A tyrosine on a loop stands out at this mostly helical site, beside a stretch of leucines and methionine bordered by charged side chains. The target is the probable GTP-binding protein EngB from Comamonas kerstersii, and a 70-residue minibinder meets it with helices 1 and 3.

Target: MTTNSSTFAAGQTSLIDPKIAMGWMHTARFLTTAAQLDQLPKVDVPEIAFVGRSNAGKSTSINTLTQQKQLAFASKKPGRTQHINLFALGKQGVTDAVLADLPGYGYAAVSHSDKERWQRVMLNYLLQRESLTAVVLLCDPRLGLTELDEALLHALRPRVEKGLKFLVLLTKADKLTRSEQAKILSITKLNAAGGEVRMFSALKKQGVNEVAQLLWHWSHPEGLPPVLEAVPTPRTQG

Starting binder: MTEDEKVEYFLYPYLEVVFKLVDHKRAGASDDVIDGYVEQLRAIERAAPPQSRAALKPIGFVVERFLAQN

Here is the predicted structure of the unmutated complex.
């Protein structure tokens, strides 16, 4: 992978209609939950994982992208054990991608042993899950990338060199001025070293369409040039 | 074992120690405890073959920066 391939700008004229990407995201439905990696089903479709510190806004971001107010809440059962939660994507019950909501890290209000267990589950998933094709790392831009965020990004580098996609999603952008957003975006792009970086606000719906389009394209690689050719363009007039 | 399997083999335990080190440092653990985690990181680095060691280096730098700042 080269640093030049880390931006999405080159494909903007071939981007999926945001209404189609958002409609696809809206098909999200609970598939299963697991406490450990070996309890997850094997899947033969692209898998997108959401990961980040526990208070980075991951559940809210998933619910905003999928346009379902309680999707992430419905998967968080009483019992307080952090699980990997899988959601299927695809129209009319035909699954063409999976979302994975991973346990958060850096959460200080739990026992040391619980925290280690959740981190072990998350690390095993990120390093070993065969169907994983993309990672969305959620960060609060007021904190920036933490040392654990950076460690994860670096640890994913070998998989990224083999085609794993990653996105740093700077959540809660509504808390920053436009100048602050531009500054943090620039700093984060340097520290993310070749991954995609986007500002995001669930409250203001900032970045929602763009992220949905990115995730759609990552899940449907047959539409990318020239390895992206797959579907006739709809430009033909009747 | 392929080179990629070797990289994963060393990355996983290395990250585990990094997460423990950061967690305990922020919880106020003594220098002796933190030094123990640092020694564990160095032991993994020494055991890693060149390609795996190269994958660990950026992570090691993150840890060094964290400790210098805290």
């Amino acid at each position: 992978m080269t640093t030049n391939s880390s931006t999405f700008a080159a494909g903007q004229t071939s981007l999926i209609d945001p209404k189609i990407a958002m409609g696809w995201m809206h098909t999200a439905r609970f598939l299963t939950t697991a406490a450990q990696l070996d309890q997850l089903p094997k899947v033969d479709v692209p898998e997108i994982a959401f990961v980040g510190r526990s208070n980075a806004g991951k559940s809210t971001s998933i619910n905003t992208l999928t346009q379902q107010k309680q999707l992430a809440f419905a998967s968080k059962k009483p019992g307080r054990t952090q699980h990997i939660n899988l959601f299927a994507l695809g129209k009319q019950g035909v699954t063409d991608a999976v979302l994975a909501d991973l346990p958060g890290y850096g959460y200080a209000a739990v026992s040391h042993s619980d925290k280690e267990r959740w981190q072990r589950v998350m690390l095993n998933y990120l390093l070993q899950r065969e169907s994983l094709t993309a990672v969305v790392l959620l960060c609060d831009p007021r904190l920036g990338l933490t040392e654990l965020d950076e460690a994860l990004l670096h640890a994913l580098r070998p998989r990224v060199e083999k085609g794993l996609k990653f996105l740093v999603l700077l959540t809660k952008a509504d808390k920053l001025t436009r100048s602050e957003q531009a500054k943090i975006l620039s700093i984060t792009k340097l520290n993310a070293a070749g991954g995609e970086v986007r500002m995001f606000s669930a409250l203001k719906k900032q970045g929602v369409n763009e992220v949905a389009q990115l995730l759609w394209h990552w899940s449907h690689p047959e539409g990318l040039p020239p390895v992206l050719e797959a579907v006739p363009t709809p430009r033909t007039q009747g | 074992m392929t080179e990629d399997e070797k990289v994963e083999y060393f990355l996983y335990p290395y990250l585990e120690v990094v997460f423990k080190l950061v967690d305990h440092k922020r919880a106020g653990a003594s220098d002796d405890v933190i030094d123990g985690y640092v020694e564990q990181l160095r032991a993994i680095e020494r055991a890693a073959p060149p390609q795996s060691r190269a994958a660990l280096k950026p992570i090691g730098f993150v840890v060094e920066r964290f400790l210098a700042q805290n």

Every structure and outcome here is a prediction, with no measured affinity behind it. Each variant makes one substitution in the baseline, the best binder so far.

## F19Y

Q: The binder's F19, on helix 1, nestles among the target's Y105, Q119, M122, L123, L148 and L152. Is F19Y predicted to outperform the baseline?

A: No, it falls far short, and no reliable bound arrangement emerges. Tyrosine adds only a hydroxyl, which suggests that this largely nonpolar pocket has no room or partner for one.

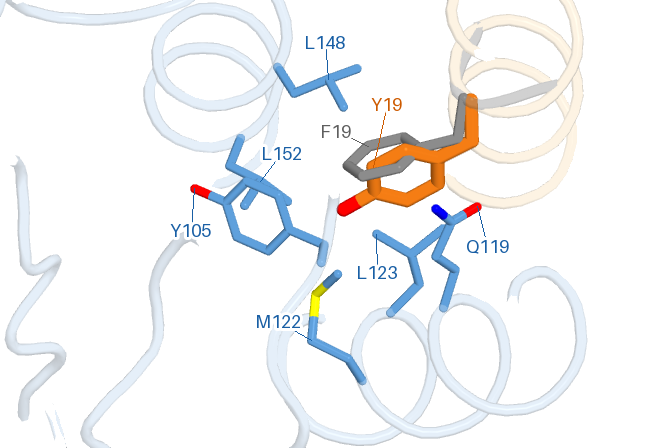
F19Y overlaid on the baseline pose near Y105, M122 and L148, with the old side chain gray, the new one orange and target residues blue. Each close-up shows one of several predicted models, with close polar atoms joined by dashes; some don't hold up in repeat predictions, and the text doesn't count them.

## F19S

Q: F19S puts a small polar side chain in place of the same pocket-bound ring. Should we expect a gain in binding?

A: No, a large loss is predicted, again without a dependable pose. Serine probably leaves the pocket mostly empty.

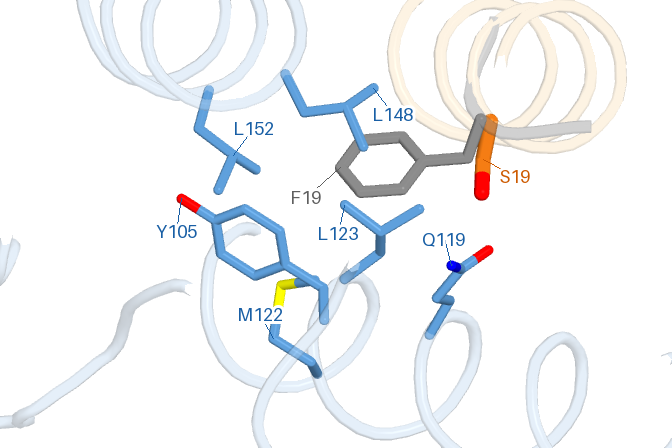
F19S overlaid on the baseline pose near Y105, M122 and L148.

## Y12H

Q: The binder's Y12, on helix 1, lies against the target's L123, N124 and L127. Is Y12H going to bind worse in the model?

A: Yes, worse. Histidine keeps those neighbors and even adds a hydrogen bond to N124. That bond may not repay placing a more polar ring against leucines.

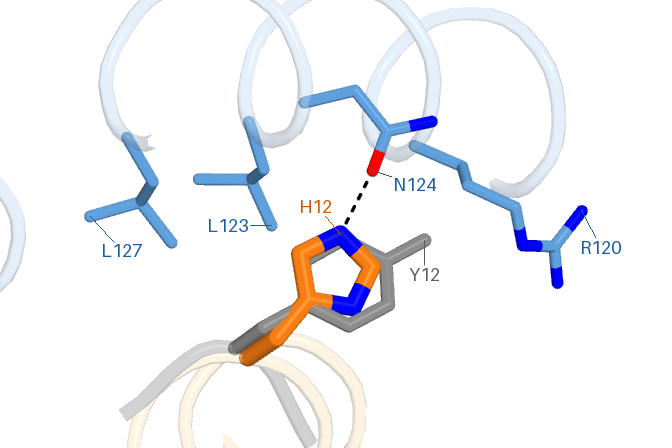
Y12H with the target's L123, N124 and L127.

## R26P

Q: The binder's R26, on helix 1, forms a salt bridge with the target's E147. Does R26P reduce the predicted hold?

A: Yes, greatly. Proline makes no lasting target contact, and the binder's V22 also loses E147. Lacking a backbone NH and restricted in shape, proline likely distorts the helix, which could matter more than the missing charge.

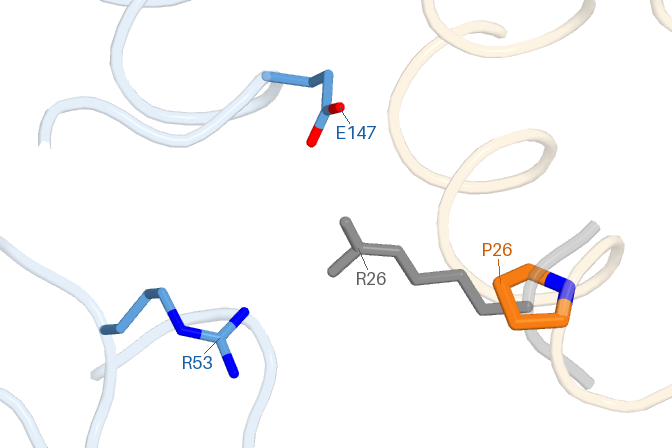
R26P with the target's R53 and E147.

## E8A

Q: The binder's E8, on helix 1, only grazes the target's L127. Would E8A help or hurt the modelled interaction?

A: It helps, and E8A joins the baseline. Alanine has no consistent target contact, so the contacts do not explain the gain. Removing a bulky, charged group near a leucine may be the benefit.

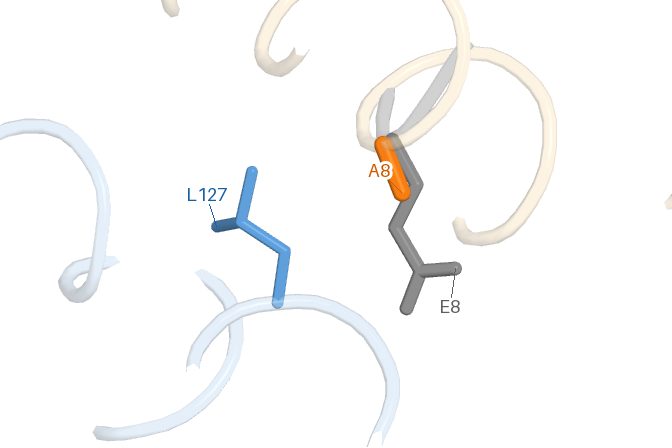
E8A with the target's L127.

## V62N

Q: The binder's V62, on helix 3, rests against the target's E147 and E150. Would V62N be expected to lose grip?

A: Yes, badly, and the baseline stays. The model finds no convincing pose. Valine probably covers the carbon portions of these glutamates, a job that suits polar asparagine poorly.

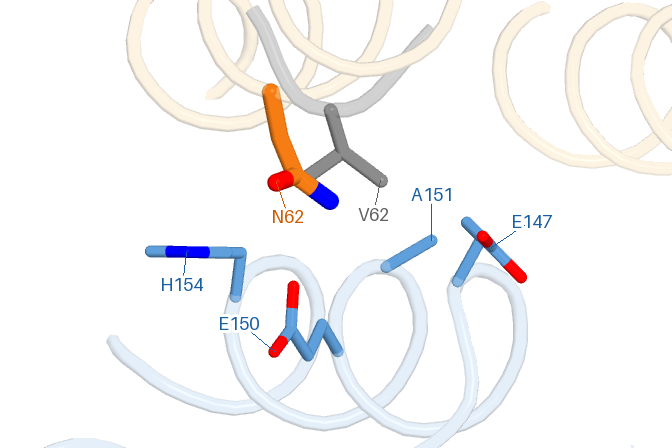
V62N with the target's E147, E150, A151 and H154.

## E16M

Q: The binder's E16, on helix 1, makes a salt bridge with the target's R120. Is E16M predicted to outperform the baseline?

A: Yes, and it is carried forward alongside E8A. Methionine lies along the target's E116, Q119, R120 and L123. The binder's K20 gains a salt bridge with E116 and L11 reaches L127, while Y12 loses L127 and F19 loses L123. Broad nonpolar contact seems worth more here than the old charge pair, and removing an acid near E116 may also help.

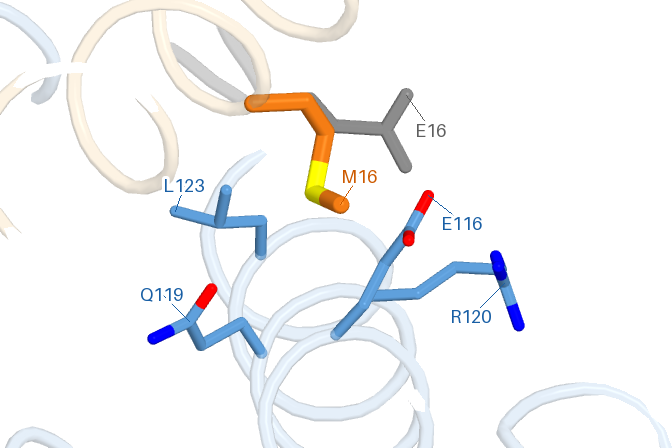
E16M with the target's E116, Q119, R120 and L123.

## L11S

Q: The binder's L11, on helix 1, now touches the target's L127 and A155. Should L11S count as a predicted gain in binding?

A: No, it is neutral, and L11 stays. Serine merely brushes L127, so leucine's contacts apparently contribute little.

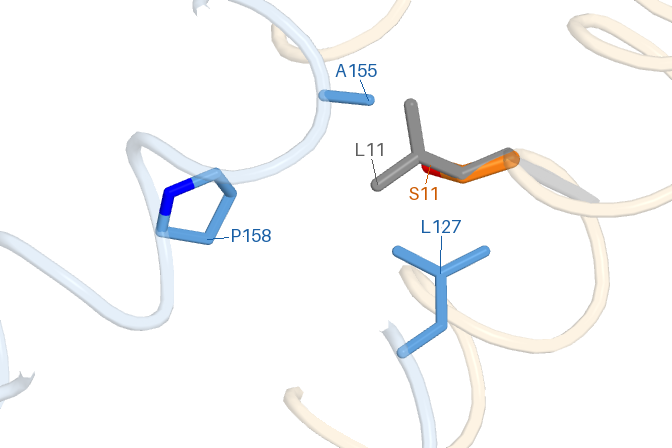
L11S with the target's L127, A155 and P158.

## H24F

Q: The binder's H24, on helix 1, leans on the target's H112. Is H24F expected to bind worse?

A: No, about equally, and H24 remains. Phenylalanine also meets H112, suggesting that either ring serves.

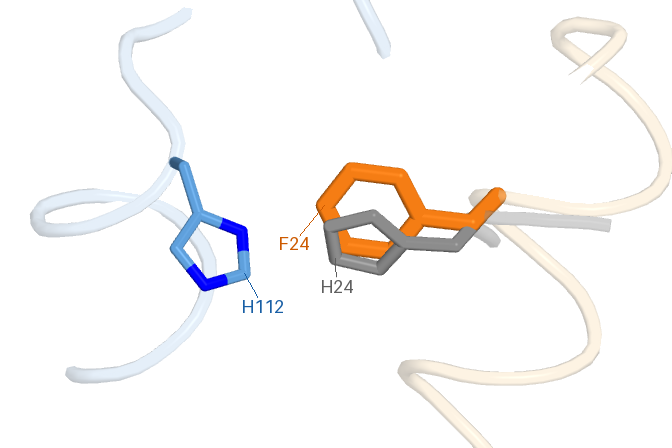
H24F with the target's H112.

## L15I

Q: The binder's L15, on helix 1, sits against the target's L123, A151 and A155. Does L15I weaken the computed hold?

A: No, the hold is essentially unaffected, and leucine is kept. Isoleucine reaches the same residues, so this nonpolar patch seems to tolerate different branching.

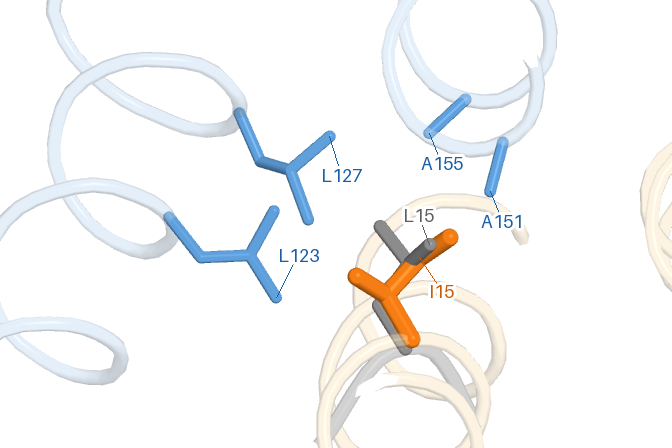
L15I with the target's L123, A151 and A155.

## P58E

Q: The binder's P58, on helix 3, contacts the target's H154. Would P58E help or hurt in the prediction?

A: It hurts severely. Glutamate still touches H154, so the contacts offer no clear explanation. Proline may shape this part of the binder, or an added acid may be unwelcome near the target's E150.

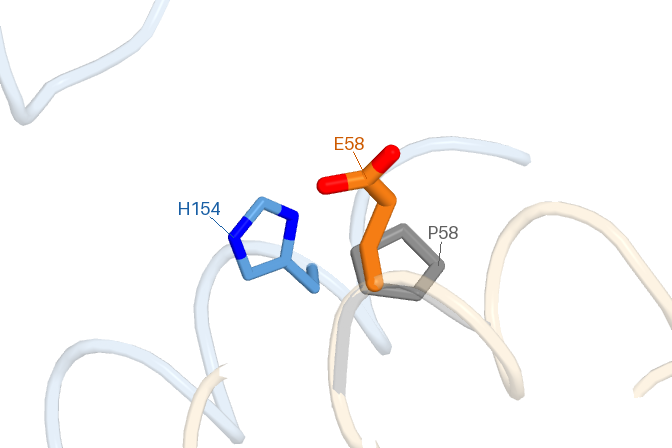
P58E with the target's H154.

## R26H

Q: The binder's R26 pairs with the target's E147 but also lies near the like-charged R53. Would R26H loosen the modelled grip?

A: No, it stays about the same, and the baseline is unchanged. Histidine gives up the salt bridge and settles against the target's Y107. That contact and relief from R53 may offset the loss.

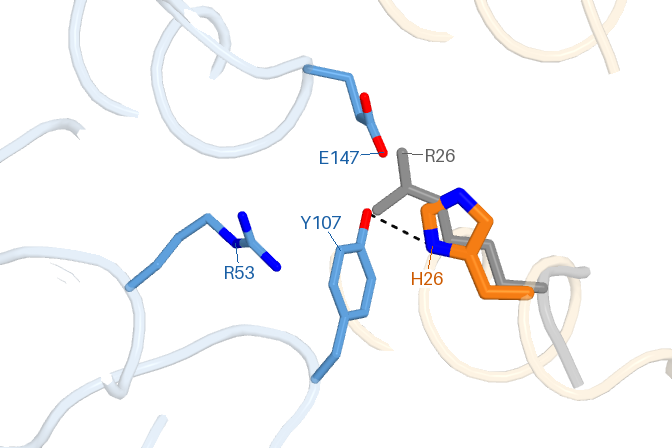
R26H with the target's R53, Y107 and E147.

## F19V

Q: In this baseline, the binder's F19 touches the target's Y105, Q119, M122 and L148. Is F19V predicted to outperform it?

A: No, it does far worse. Valine retains only Q119 and L148, and the binder's D23 loses its hydrogen bond to the target's H112. Although nonpolar, valine is probably too short to fill the pocket.

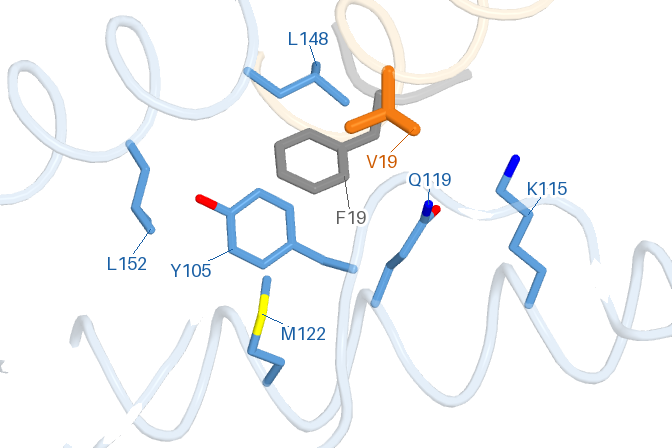
F19V with the target's Y105, Q119, M122 and L148.

## F19M

Q: F19M offers that same pocket a long, flexible, nonpolar side chain. Should we expect it to gain binding?

A: No, the predicted loss is large. Methionine reaches the target's Q119, M122 and L123 but misses Y105 and L148, and the D23 hydrogen bond again disappears. Together, the substitutions here suggest a need for a flat, wholly nonpolar ring.

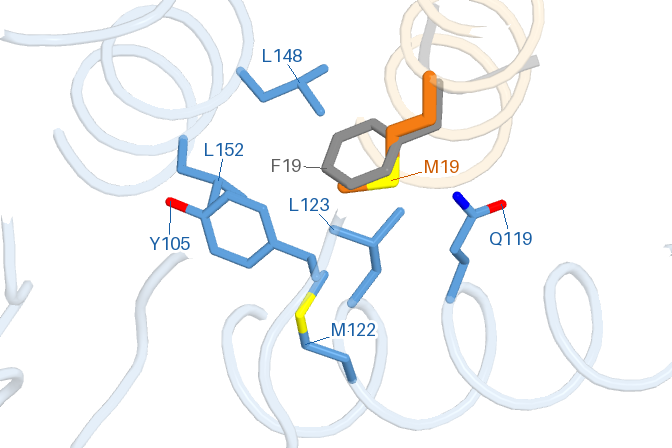
F19M with the target's Y105, Q119, M122, L123 and L148.

## A8S

Q: The binder's A8 has at most a fleeting contact with the target's L127. Is A8S going to bind worse in the model?

A: No, about equally, and alanine stays. Serine likewise just skims L127, consistent with the earlier gain coming from removing glutamate.

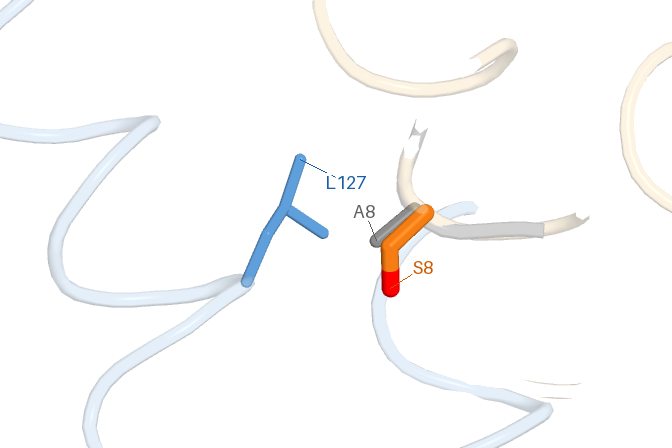
A8S with the target's L127.

## Y12I

Q: The binder's Y12 now lies against the target's R120, L123 and N124. Does Y12I reduce the predicted hold?

A: No, it is much the same, and Y12 is retained. Isoleucine touches L123, N124 and L127, and the binder's A8 picks up Q128. Meanwhile D23 loses its hydrogen bond to H112, and I59 loses H154. Given the histidine result, nonpolar character seems to matter more at position 12 than a ring.

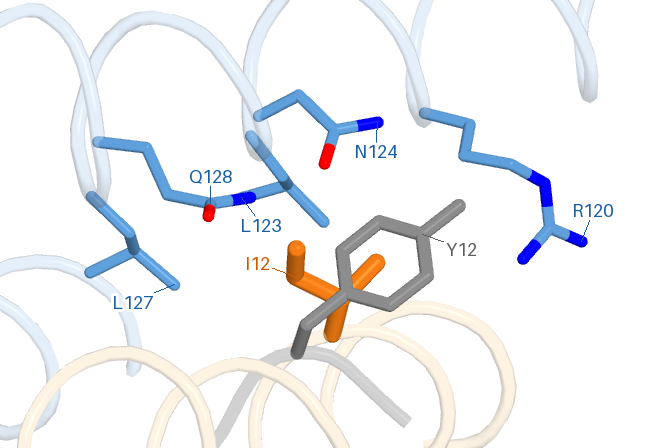
Y12I with the target's R120, L123, N124, L127 and Q128.

## F66I

Q: The binder's F66, on helix 3, covers the target's E147. Would F66I help or hurt the computed interaction?

A: Neither, really, so F66 stays. Isoleucine still meets E147, the binder's Q69 hydrogen-bonds to it, and F19 regains L123. However, R26 loses its salt bridge, I59 loses A151 and V62 loses E150. These shifts may roughly cancel.

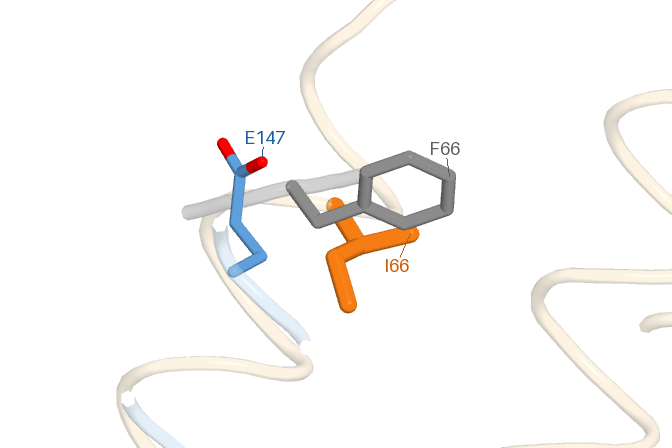
F66I with the target's E147.

## R26N

Q: R26N removes the binder's charge near the target's E147 and R53. Would the predicted grip loosen?

A: No, it is about the same, and arginine remains. Asparagine holds no persistent target contact, so the salt bridge appears dispensable, perhaps because R53 offsets it. This supports blaming the backbone for the R26P result.

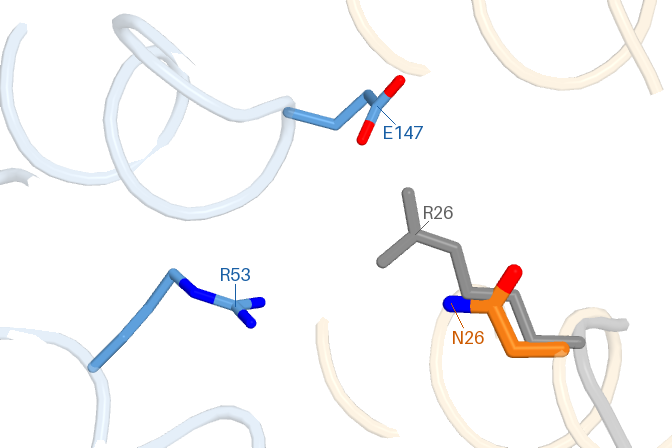
R26N with the target's R53 and E147.

## The resulting design

The best design carries E8A and E16M. It is predicted to bind far better than the start, with a confidently modelled interface.

Final binder: MTEDEKVAYFLYPYLMVVFKLVDHKRAGASDDVIDGYVEQLRAIERAAPPQSRAALKPIGFVVERFLAQN

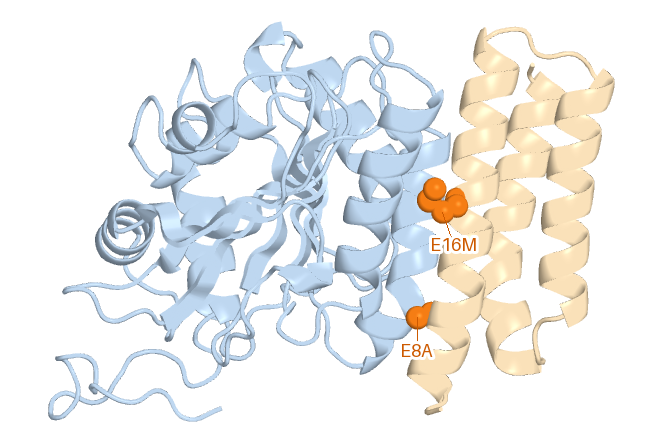
The final complex, with the target pale blue, the binder pale orange and the side chains that differ from the start as orange spheres.

## What this target wants

Above all, the predictions favor phenylalanine at binder position 19, in the pocket formed by the target's Y105, Q119, M122 and L148. Tyrosine, serine, valine and methionine all fare far worse. Around it they favor nonpolar coverage: methionine at 16 along E116, Q119, R120 and L123, leucine or isoleucine at 15, and tyrosine or isoleucine rather than histidine at 12. Position 8 does better with a small, uncharged side chain than with glutamate.

On helix 3, the predictions favor keeping P58 against the target's H154 and V62 against E147 and E150. Glutamate at 58 and asparagine at 62 are costly, though each is the only alternative tried there.

Binder positions 11, 24, 26 and 66 allow some freedom, provided proline is avoided at 26. The salt bridges from the binder's K20, D23 and R65 to the target's E116, K115 and E150 are not tested directly. Those from positions 16 and 26 can be given up without predicted harm, so the modelled binding seems to depend more on well-fitted nonpolar contact than on these charge pairs.